# Side-chain substitutions in a minibinder against CopC

The exposed edge of a β-sheet poses a mixed chemical problem. Its backbone offers hydrogen bonds that demand precise alignment, while the surrounding side chains present both nonpolar and charged surface. Here the edge belongs to the copper resistance protein CopC from a Betaproteobacteria bacterium, and the partner is a 94-residue minibinder. Every structure and binding outcome below is computed, not measured.

Target sequence: MQVAAIALTPGIARAHAIVVAAQPAMNSTVLPGELEIRLDFNSRIDQKRSRLSLQRPDGGEVAVALAPGGASGVLAGRAQVAGEGRWKLRWQILSLDGHITRGEVSFSVSDGARAR

Starting binder sequence: DSYSYFDMYFEDGNLIIEWSRESVIRFVMPAADLRDALAYEDDGEYGYEGDEYYIRFYYDPDDGVFRLYFRADGFVNELDFTKAELRALLAQAQ

Folding the sequences together gives this model.
Amino acid sequence: MQVAAIALTPGIARAHAIVVAAQPAMNSTVLPGELEIRLDFNSRIDQKRSRLSLQRPDGGEVAVALAPGGASGVLAGRAQVAGEGRWKLRWQILSLDGHITRGEVSFSVSDGARAR
Amino acid sequence: DSYSYFDMYFEDGNLIIEWSRESVIRFVMPAADLRDALAYEDDGEYGYEGDEYYIRFYYDPDDGVFRLYFRADGFVNELDFTKAELRALLAQAQ
């Protein structure tokens, strides 16, 4: 008699840190100025070995300094976003299990958000 | 704030990738396809391309890893897997 171990392996998803909530929210529009950034992950991460950056509408990339002392499943930081247009928030995460995950979310910067 | 759900697991000999946020997505990759991808180290276009989501499973020879690229609901995610890790998962699924 063979017992098939159906490996429901939440460990595959848990071993890779995936963003479950983002600020700025995907496809949102924010005002120019200081941007609060927060990413919540479904798994614990090595914040010291993780990176956060912004891509400007012209394609240039700017590293985002991480806020110290955050919860083990959170990356947070602040950055200045001055140019109007489509921006990308990008991350590269090292989970505590040693797996690398990369991701991004797009958002827009516009003074028109204020007029709305 | 709203949040996304993501899971990845084997079920009945298939790799299942689930996503929900605005879209509800269940992508299925048979173990045989994953086994072929491992054997040839060439992505062989394993994945799906559509308006609601895009997923691609491929080998990156420069970094020596397999990657799962997944785009849905404005999020892009890319997960790295070693060959040894994937072989171990396939062995558990059999």

In the starting model, V76, E78 and D80 of binder strand 7 form backbone hydrogen bonds with target E104, R102 and I100, respectively. The binder's N-terminal loop lies against target V20 and A21, and its second helix meets target I12 and H99. Each mutant is made from, and compared with, the running best, which is initially this design. All substitutions are in the binder.

## Strand 7 and its flanks

Introduced into this binder, E22→R/E78→M/L79→Q/Q94→R is a predicted setback for binding and is not retained. No reliable complex emerges, so only the old contacts inform the explanation. On strand 7, methionine cannot reproduce the salt bridge from E78 to target R102, and glutamine puts a polar amide where L79 meets target H16, I18 and T101. Either could matter, but neither is separated from the loop changes at E22, which rests on target M26, and Q94, which has no stable contact.

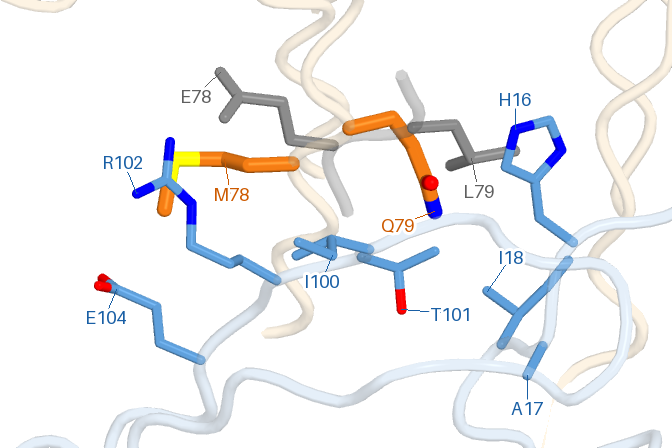
L79→Q and E78→M are shown near target H16, I18, T101 and R102, with old side chains in gray, new ones in orange and target residues in blue. Dashes in these pictures mark polar contacts in a single prediction; the text counts only contacts that most of the models share.

The short version for D80→L: likely worse binding. Binder D80 hydrogen-bonds through backbone to target H16 and I100 and forms a second salt bridge with target R102. Leucine keeps the backbone groups but removes the charge, a plausible cause, although the mutant's placement is too uncertain to confirm it. Aspartate stays.

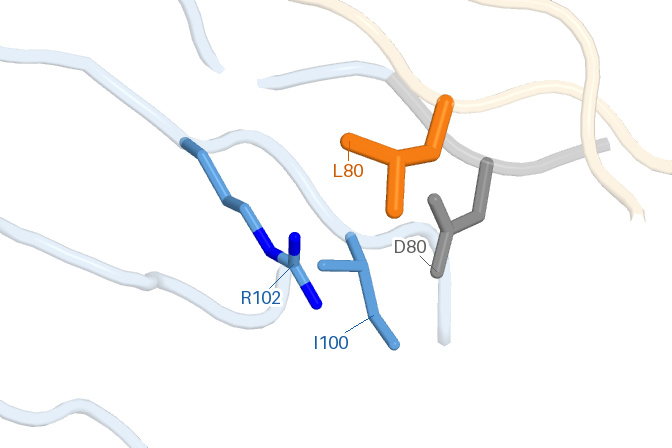
D80→L is shown beside target I100 and R102.

All told, the F6→W/E22→W/N77→W/E78→W variant is predicted to bind the target much more weakly. It has no well-defined binding mode and is discarded. Previously, F6 on strand 1 contacts target A13 and I18, E22 meets target M26, and N77 on strand 7 only grazes the surface. Four bulky indoles may crowd the interface, and the E78 salt bridge again becomes impossible.

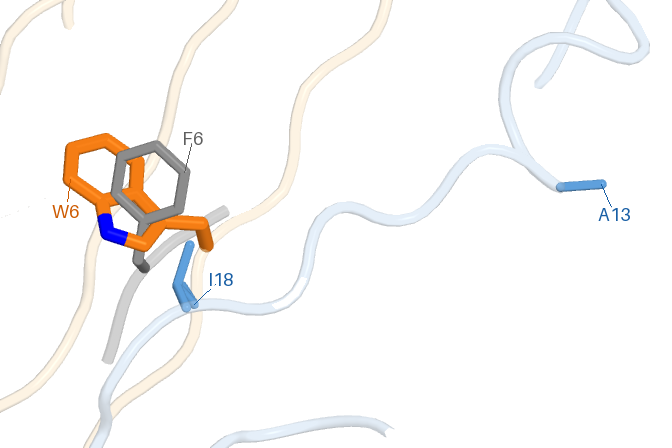
F6→W is shown with target A13 and I18.

## Helix 2 and the neighbouring sheet

The combination E22→I/D73→E/E85→F/Q92→L is a large setback for modelled binding and is dropped. In helix 2, E85 rests against target H99 and hydrogen-bonds to it, a bond that phenylalanine cannot supply. Binder E22 contacts target M26, while D73 and Q92 are peripheral. Loss of the polar contact is one candidate explanation, but the mutant cannot be placed with confidence.

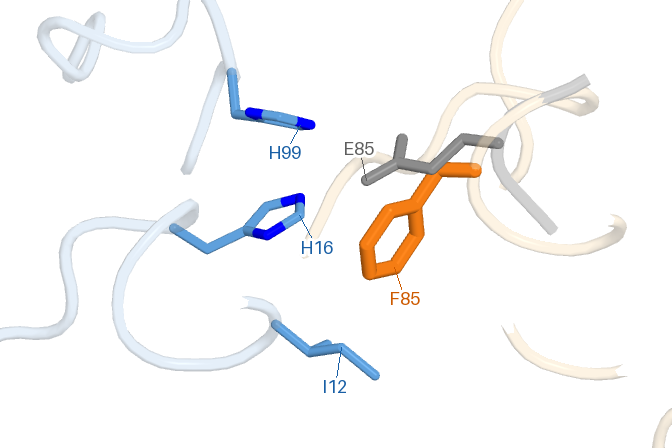
E85→F is shown near target I12, H16 and H99, with the variant laid onto the earlier design's pose.

For S2→K/R67→A/L79→Y/F81→I, the short version is likely much worse binding, and the starting design stands. Removing R67 from strand 6 should relieve repulsion from target R102, and loop residue S2 makes little contact. However, L79 and F81 together cover target I12, H16, I18 and T101. Reshaping both may spoil that packing, though no dependable complex is available to show it.

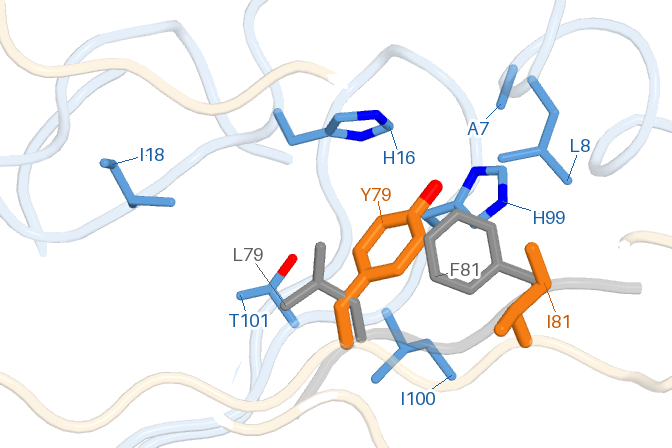
L79→Y and F81→I are shown with target residues including H16, I18 and T101.

Overall, the E85→D variant is predicted to bind the target more strongly, and it becomes the running best. Aspartate, one methylene shorter, keeps the hydrogen bond to target H99 and now packs against target I12. Binder R21 and D73 gain contact with target M26, while E78 loses its packing against target R102. The shorter acid may let the binder settle more favorably without sacrificing the polar contact.

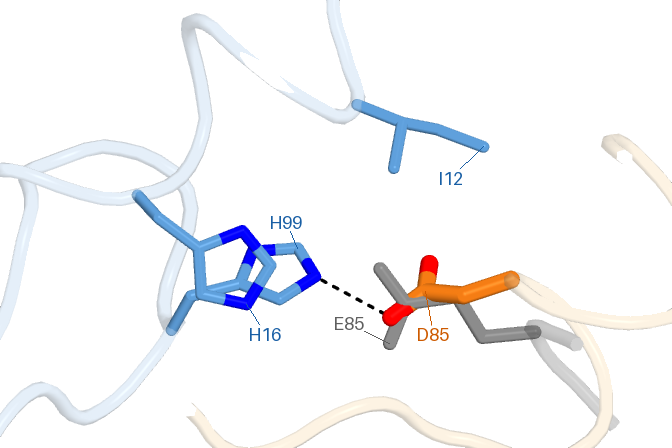
E85→D is shown with target I12, H16 and H99.

Introduced into the new running best, S4→E/F10→S/F75→L/D85→Y is a major predicted setback, leaves the binding mode unresolved and is rejected. Binder F75 on strand 7 spans target V19, A22, M26 and V105, a nonpolar patch that leucine may fill less well. The mutant also removes the acid facing target H99 and adds charge where S4 meets target V20. F10 has only marginal contact, and no single substitution can be blamed.

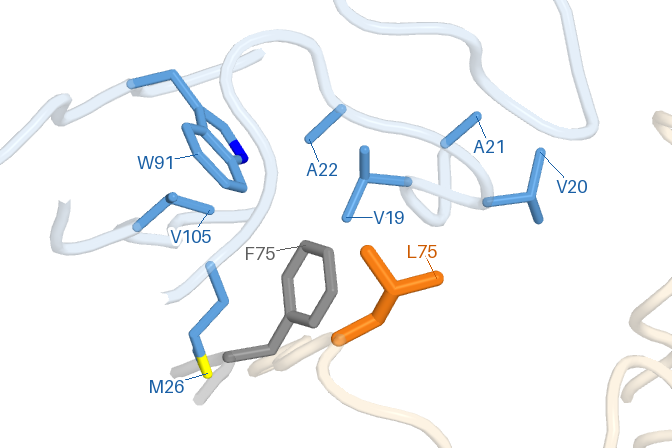
F75→L is shown among target residues including V19, A22, M26 and V105.

## The N-terminal segment and the ends of strand 7

In brief, D7→G likely means worse binding, so D7 is kept. This strand 1 position only brushes target A13 before and after, yet binder R21, E22 and D73 all lose their packing against target M26. The effect appears indirect, perhaps because a flexible glycine loosens the strand.

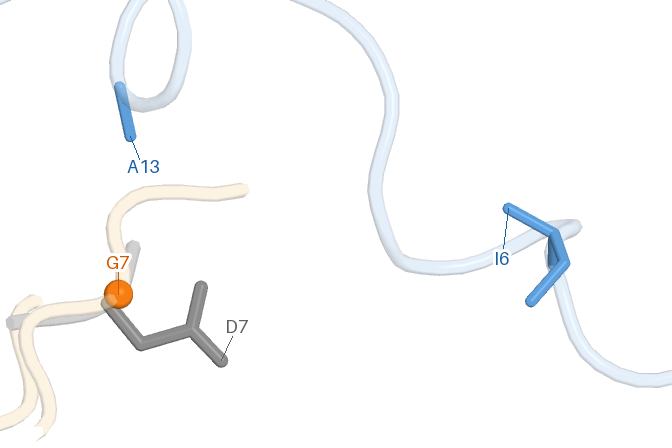
D7→G is shown near target I6 and A13.

Taken together, S2→N/S4→I/D33→A/V76→K gives a variant computed to bind far more strongly, and all four substitutions carry forward. In the N-terminal loop, N2 gains packing and a backbone hydrogen bond with target A22. Where S4 only rests on target V20 in the preceding design, I4 bonds to that residue's backbone and packs against target V19. K76 keeps its strand pairing and adds a salt bridge to target E104, while position 33 in helix 1 remains without stable contact.

Elsewhere, binder D73 gains a backbone hydrogen bond to target N27 and a salt bridge to target R86, and G74 pairs with the backbone of target S106. Some earlier packing against target M26 and A22 is lost. The extended backbone pairing plausibly underlies the gain, but individual contributions are not isolated.

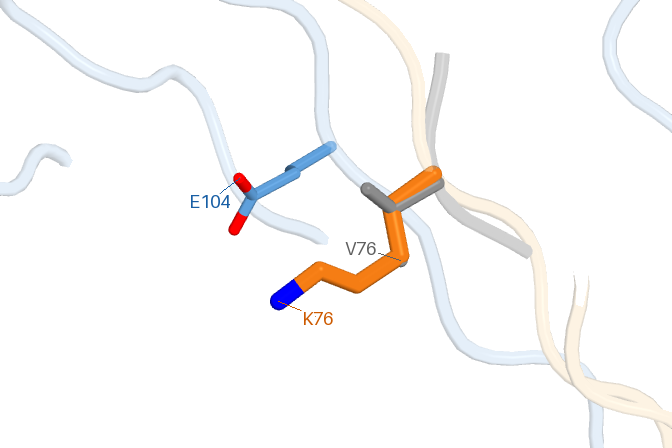
V76→K is shown opposite target E104.

In this binder, Y9→H/G74→Y/F81→L/Q92→W is predicted to be roughly neutral for binding and is not adopted. The binder docks differently. Position 74 loses its bond to target S106, position 81 leaves target H16, and position 9 moves from target T9 to H99. W92 in helix 2 lies against target L96, D97 and G98, whereas glutamine had little contact, so gains may offset losses.

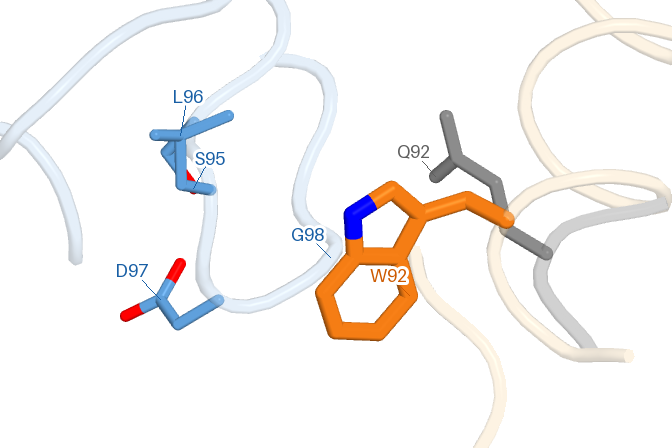
Q92→W is shown near target S95, L96, D97 and G98, with the old binder laid onto the new pose.

The short version for N2→V/D7→N/E78→D/F81→L: likely much worse binding, with no trustworthy placement. Aspartate retains the charge of E78 but may reach target R102 less easily. The mutant also alters N2 at target A22, F81 at target H16 and the peripheral D7, so the cause remains ambiguous. The running best is unchanged.

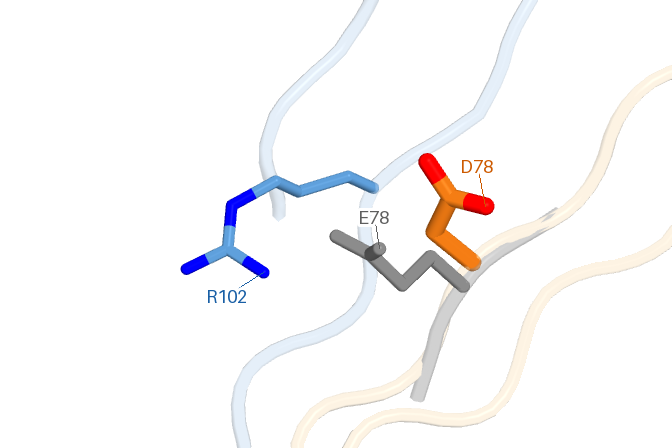
E78→D is shown beside target R102, with the variant laid onto the earlier design's pose.

All told, the D7→Y variant is expected to bind the target far more weakly and is set aside. Aspartate skims target I6, and tyrosine merely skims target V3 and A7. However, binder N2 loses packing against target A22, and F75 against target V19. As with glycine, the losses occur elsewhere, suggesting that D7 influences how the binder sits.

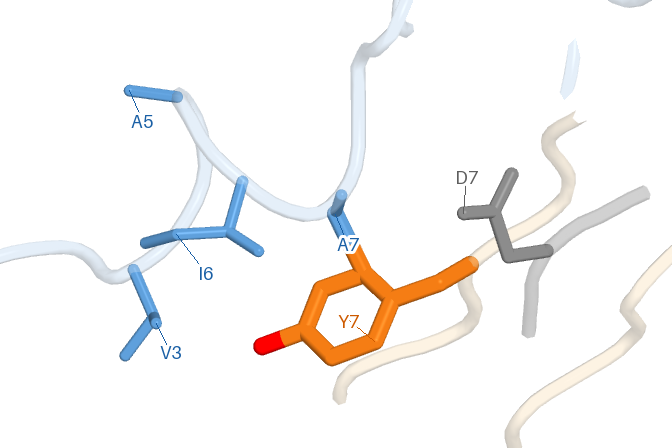
D7→Y is shown with target V3, A5, I6 and A7.

## Polar side chains around the interface

Introduced alone, D85→T is a large predicted setback for binding, and D85 is retained. Aspartate contacts target I12 and hydrogen-bonds to target H99, whereas the threonine mutant yields no convincing complex. A short, neutral, β-branched side chain may serve both histidine and helix poorly. A preference for carboxylate also fits the earlier results with glutamate and, less directly, with phenylalanine and tyrosine.

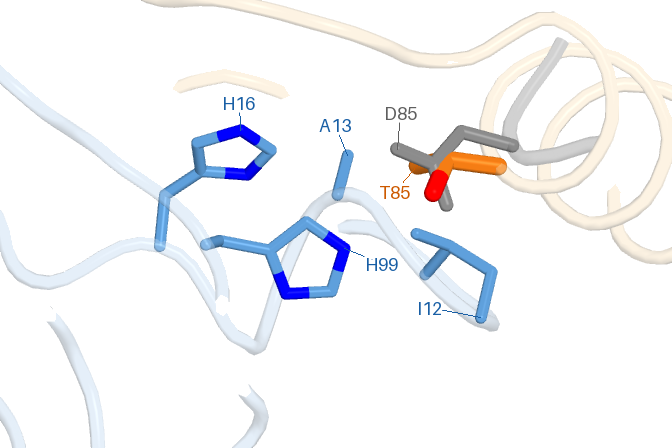
D85→T is shown near target I12, A13, H16 and H99, with the variant laid onto the earlier design's pose.

The summary for Y5→F: likely much worse binding, so tyrosine stays. Neither residue makes a persistent target contact from this loop position, and the only noted change is added packing of binder D85 against target H99. The contacts do not explain why removing a hydroxyl costs so much.

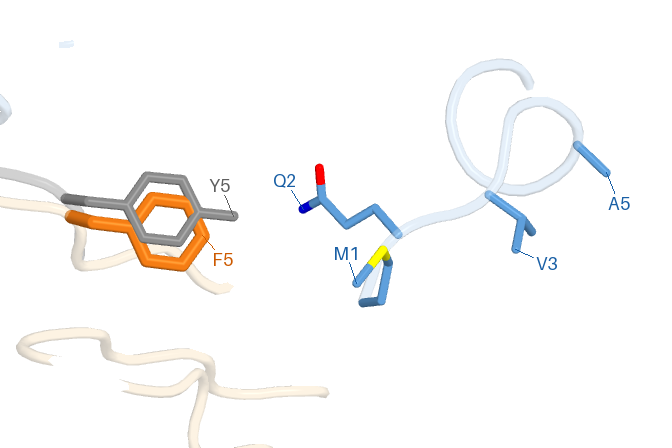
Y5→F is shown with target M1, Q2, V3 and A5.

On balance, the D7→G/R67→I/D73→P/D80→I variant is modelled to bind more weakly and is not kept. P73 and I80 preserve the backbone hydrogen bonds but lose the salt bridges to target R86 and R102, respectively. G7 and I67 make no stable contact. Repulsion between binder R67 and target R102 disappears and I4 gains packing against target V20 and M26, but K76 now approaches the like charge of target R90. The result agrees with the earlier single substitutions at D7 and D80.

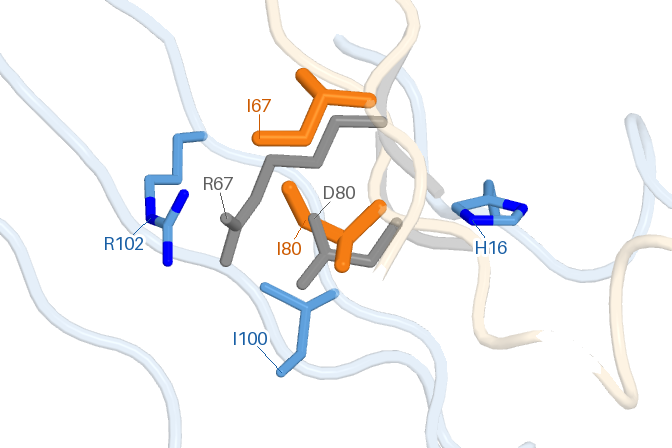
D80→I and R67→I are shown with target H16, I100 and R102.

Introduced into the running best, Y3→N/R21→S/D73→Q/K76→V is a predicted improvement for binding and is carried forward. Positions 3 and 21 remain peripheral. Q73 and V76 give up the salt bridges to target R86 and E104 but keep the backbone bonds to target N27 and E104. Binder I4 gains packing against target V20, and F75 against target V105, while L79 loses it at target T101. Those two salt bridges therefore appear dispensable here. Valine's preference for β-strands and the added packing may compensate.

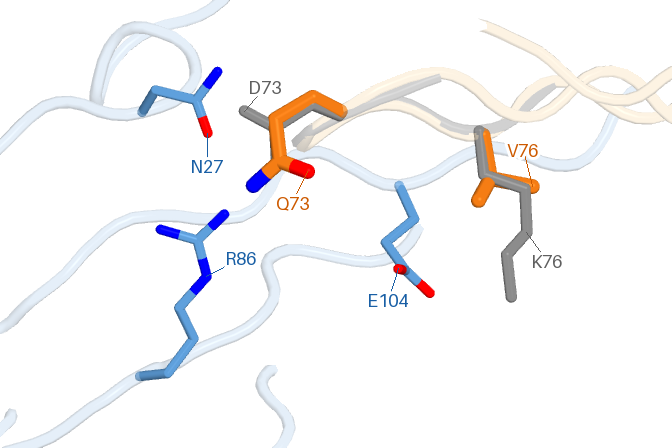
K76→V and D73→Q are shown with target N27, R86 and E104.

## The whole interface

This last mutant is the overall best, with a confidently modelled interface and far better predicted binding than the start. It carries S2→N/Y3→N/S4→I/R21→S/D33→A/D73→Q/E85→D, with position 76 back at valine.

Final binder sequence: DNNIYFDMYFEDGNLIIEWSSESVIRFVMPAAALRDALAYEDDGEYGYEGDEYYIRFYYDPDDGVFRLYFRAQGFVNELDFTKADLRALLAQAQ

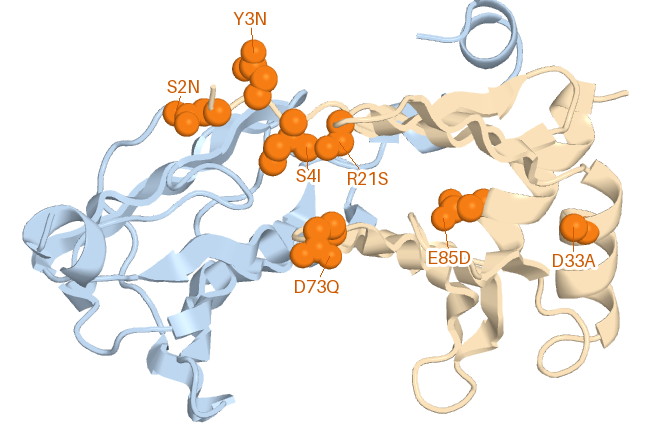
The final complex is shown with the target in pale blue, the binder in pale orange and side chains that differ from the start as orange spheres.

The predictions favor a binder that extends the CopC sheet, pairing G74, V76, E78 and D80 with the backbone of target S106, E104, R102 and I100. N2 and I4 add a second backbone anchor at target A22 and V20. Hydrophobic side chains suit binder positions 4 and 75, around target V19, and positions 6, 8, 79, 81 and 89, over target I12, A13, H16 and I18. Acids are favored at binder positions 80 and, on less direct evidence, 78, both facing target R102. Position 85 does best with aspartate facing target H99.

The predictions argue against removing those acids, loading the interface with tryptophans or, more tentatively, reshaping F75 and L79. They also favor keeping binder Y5 and D7 despite their scant target contact, whereas salt bridges from positions 73 and 76 appear optional.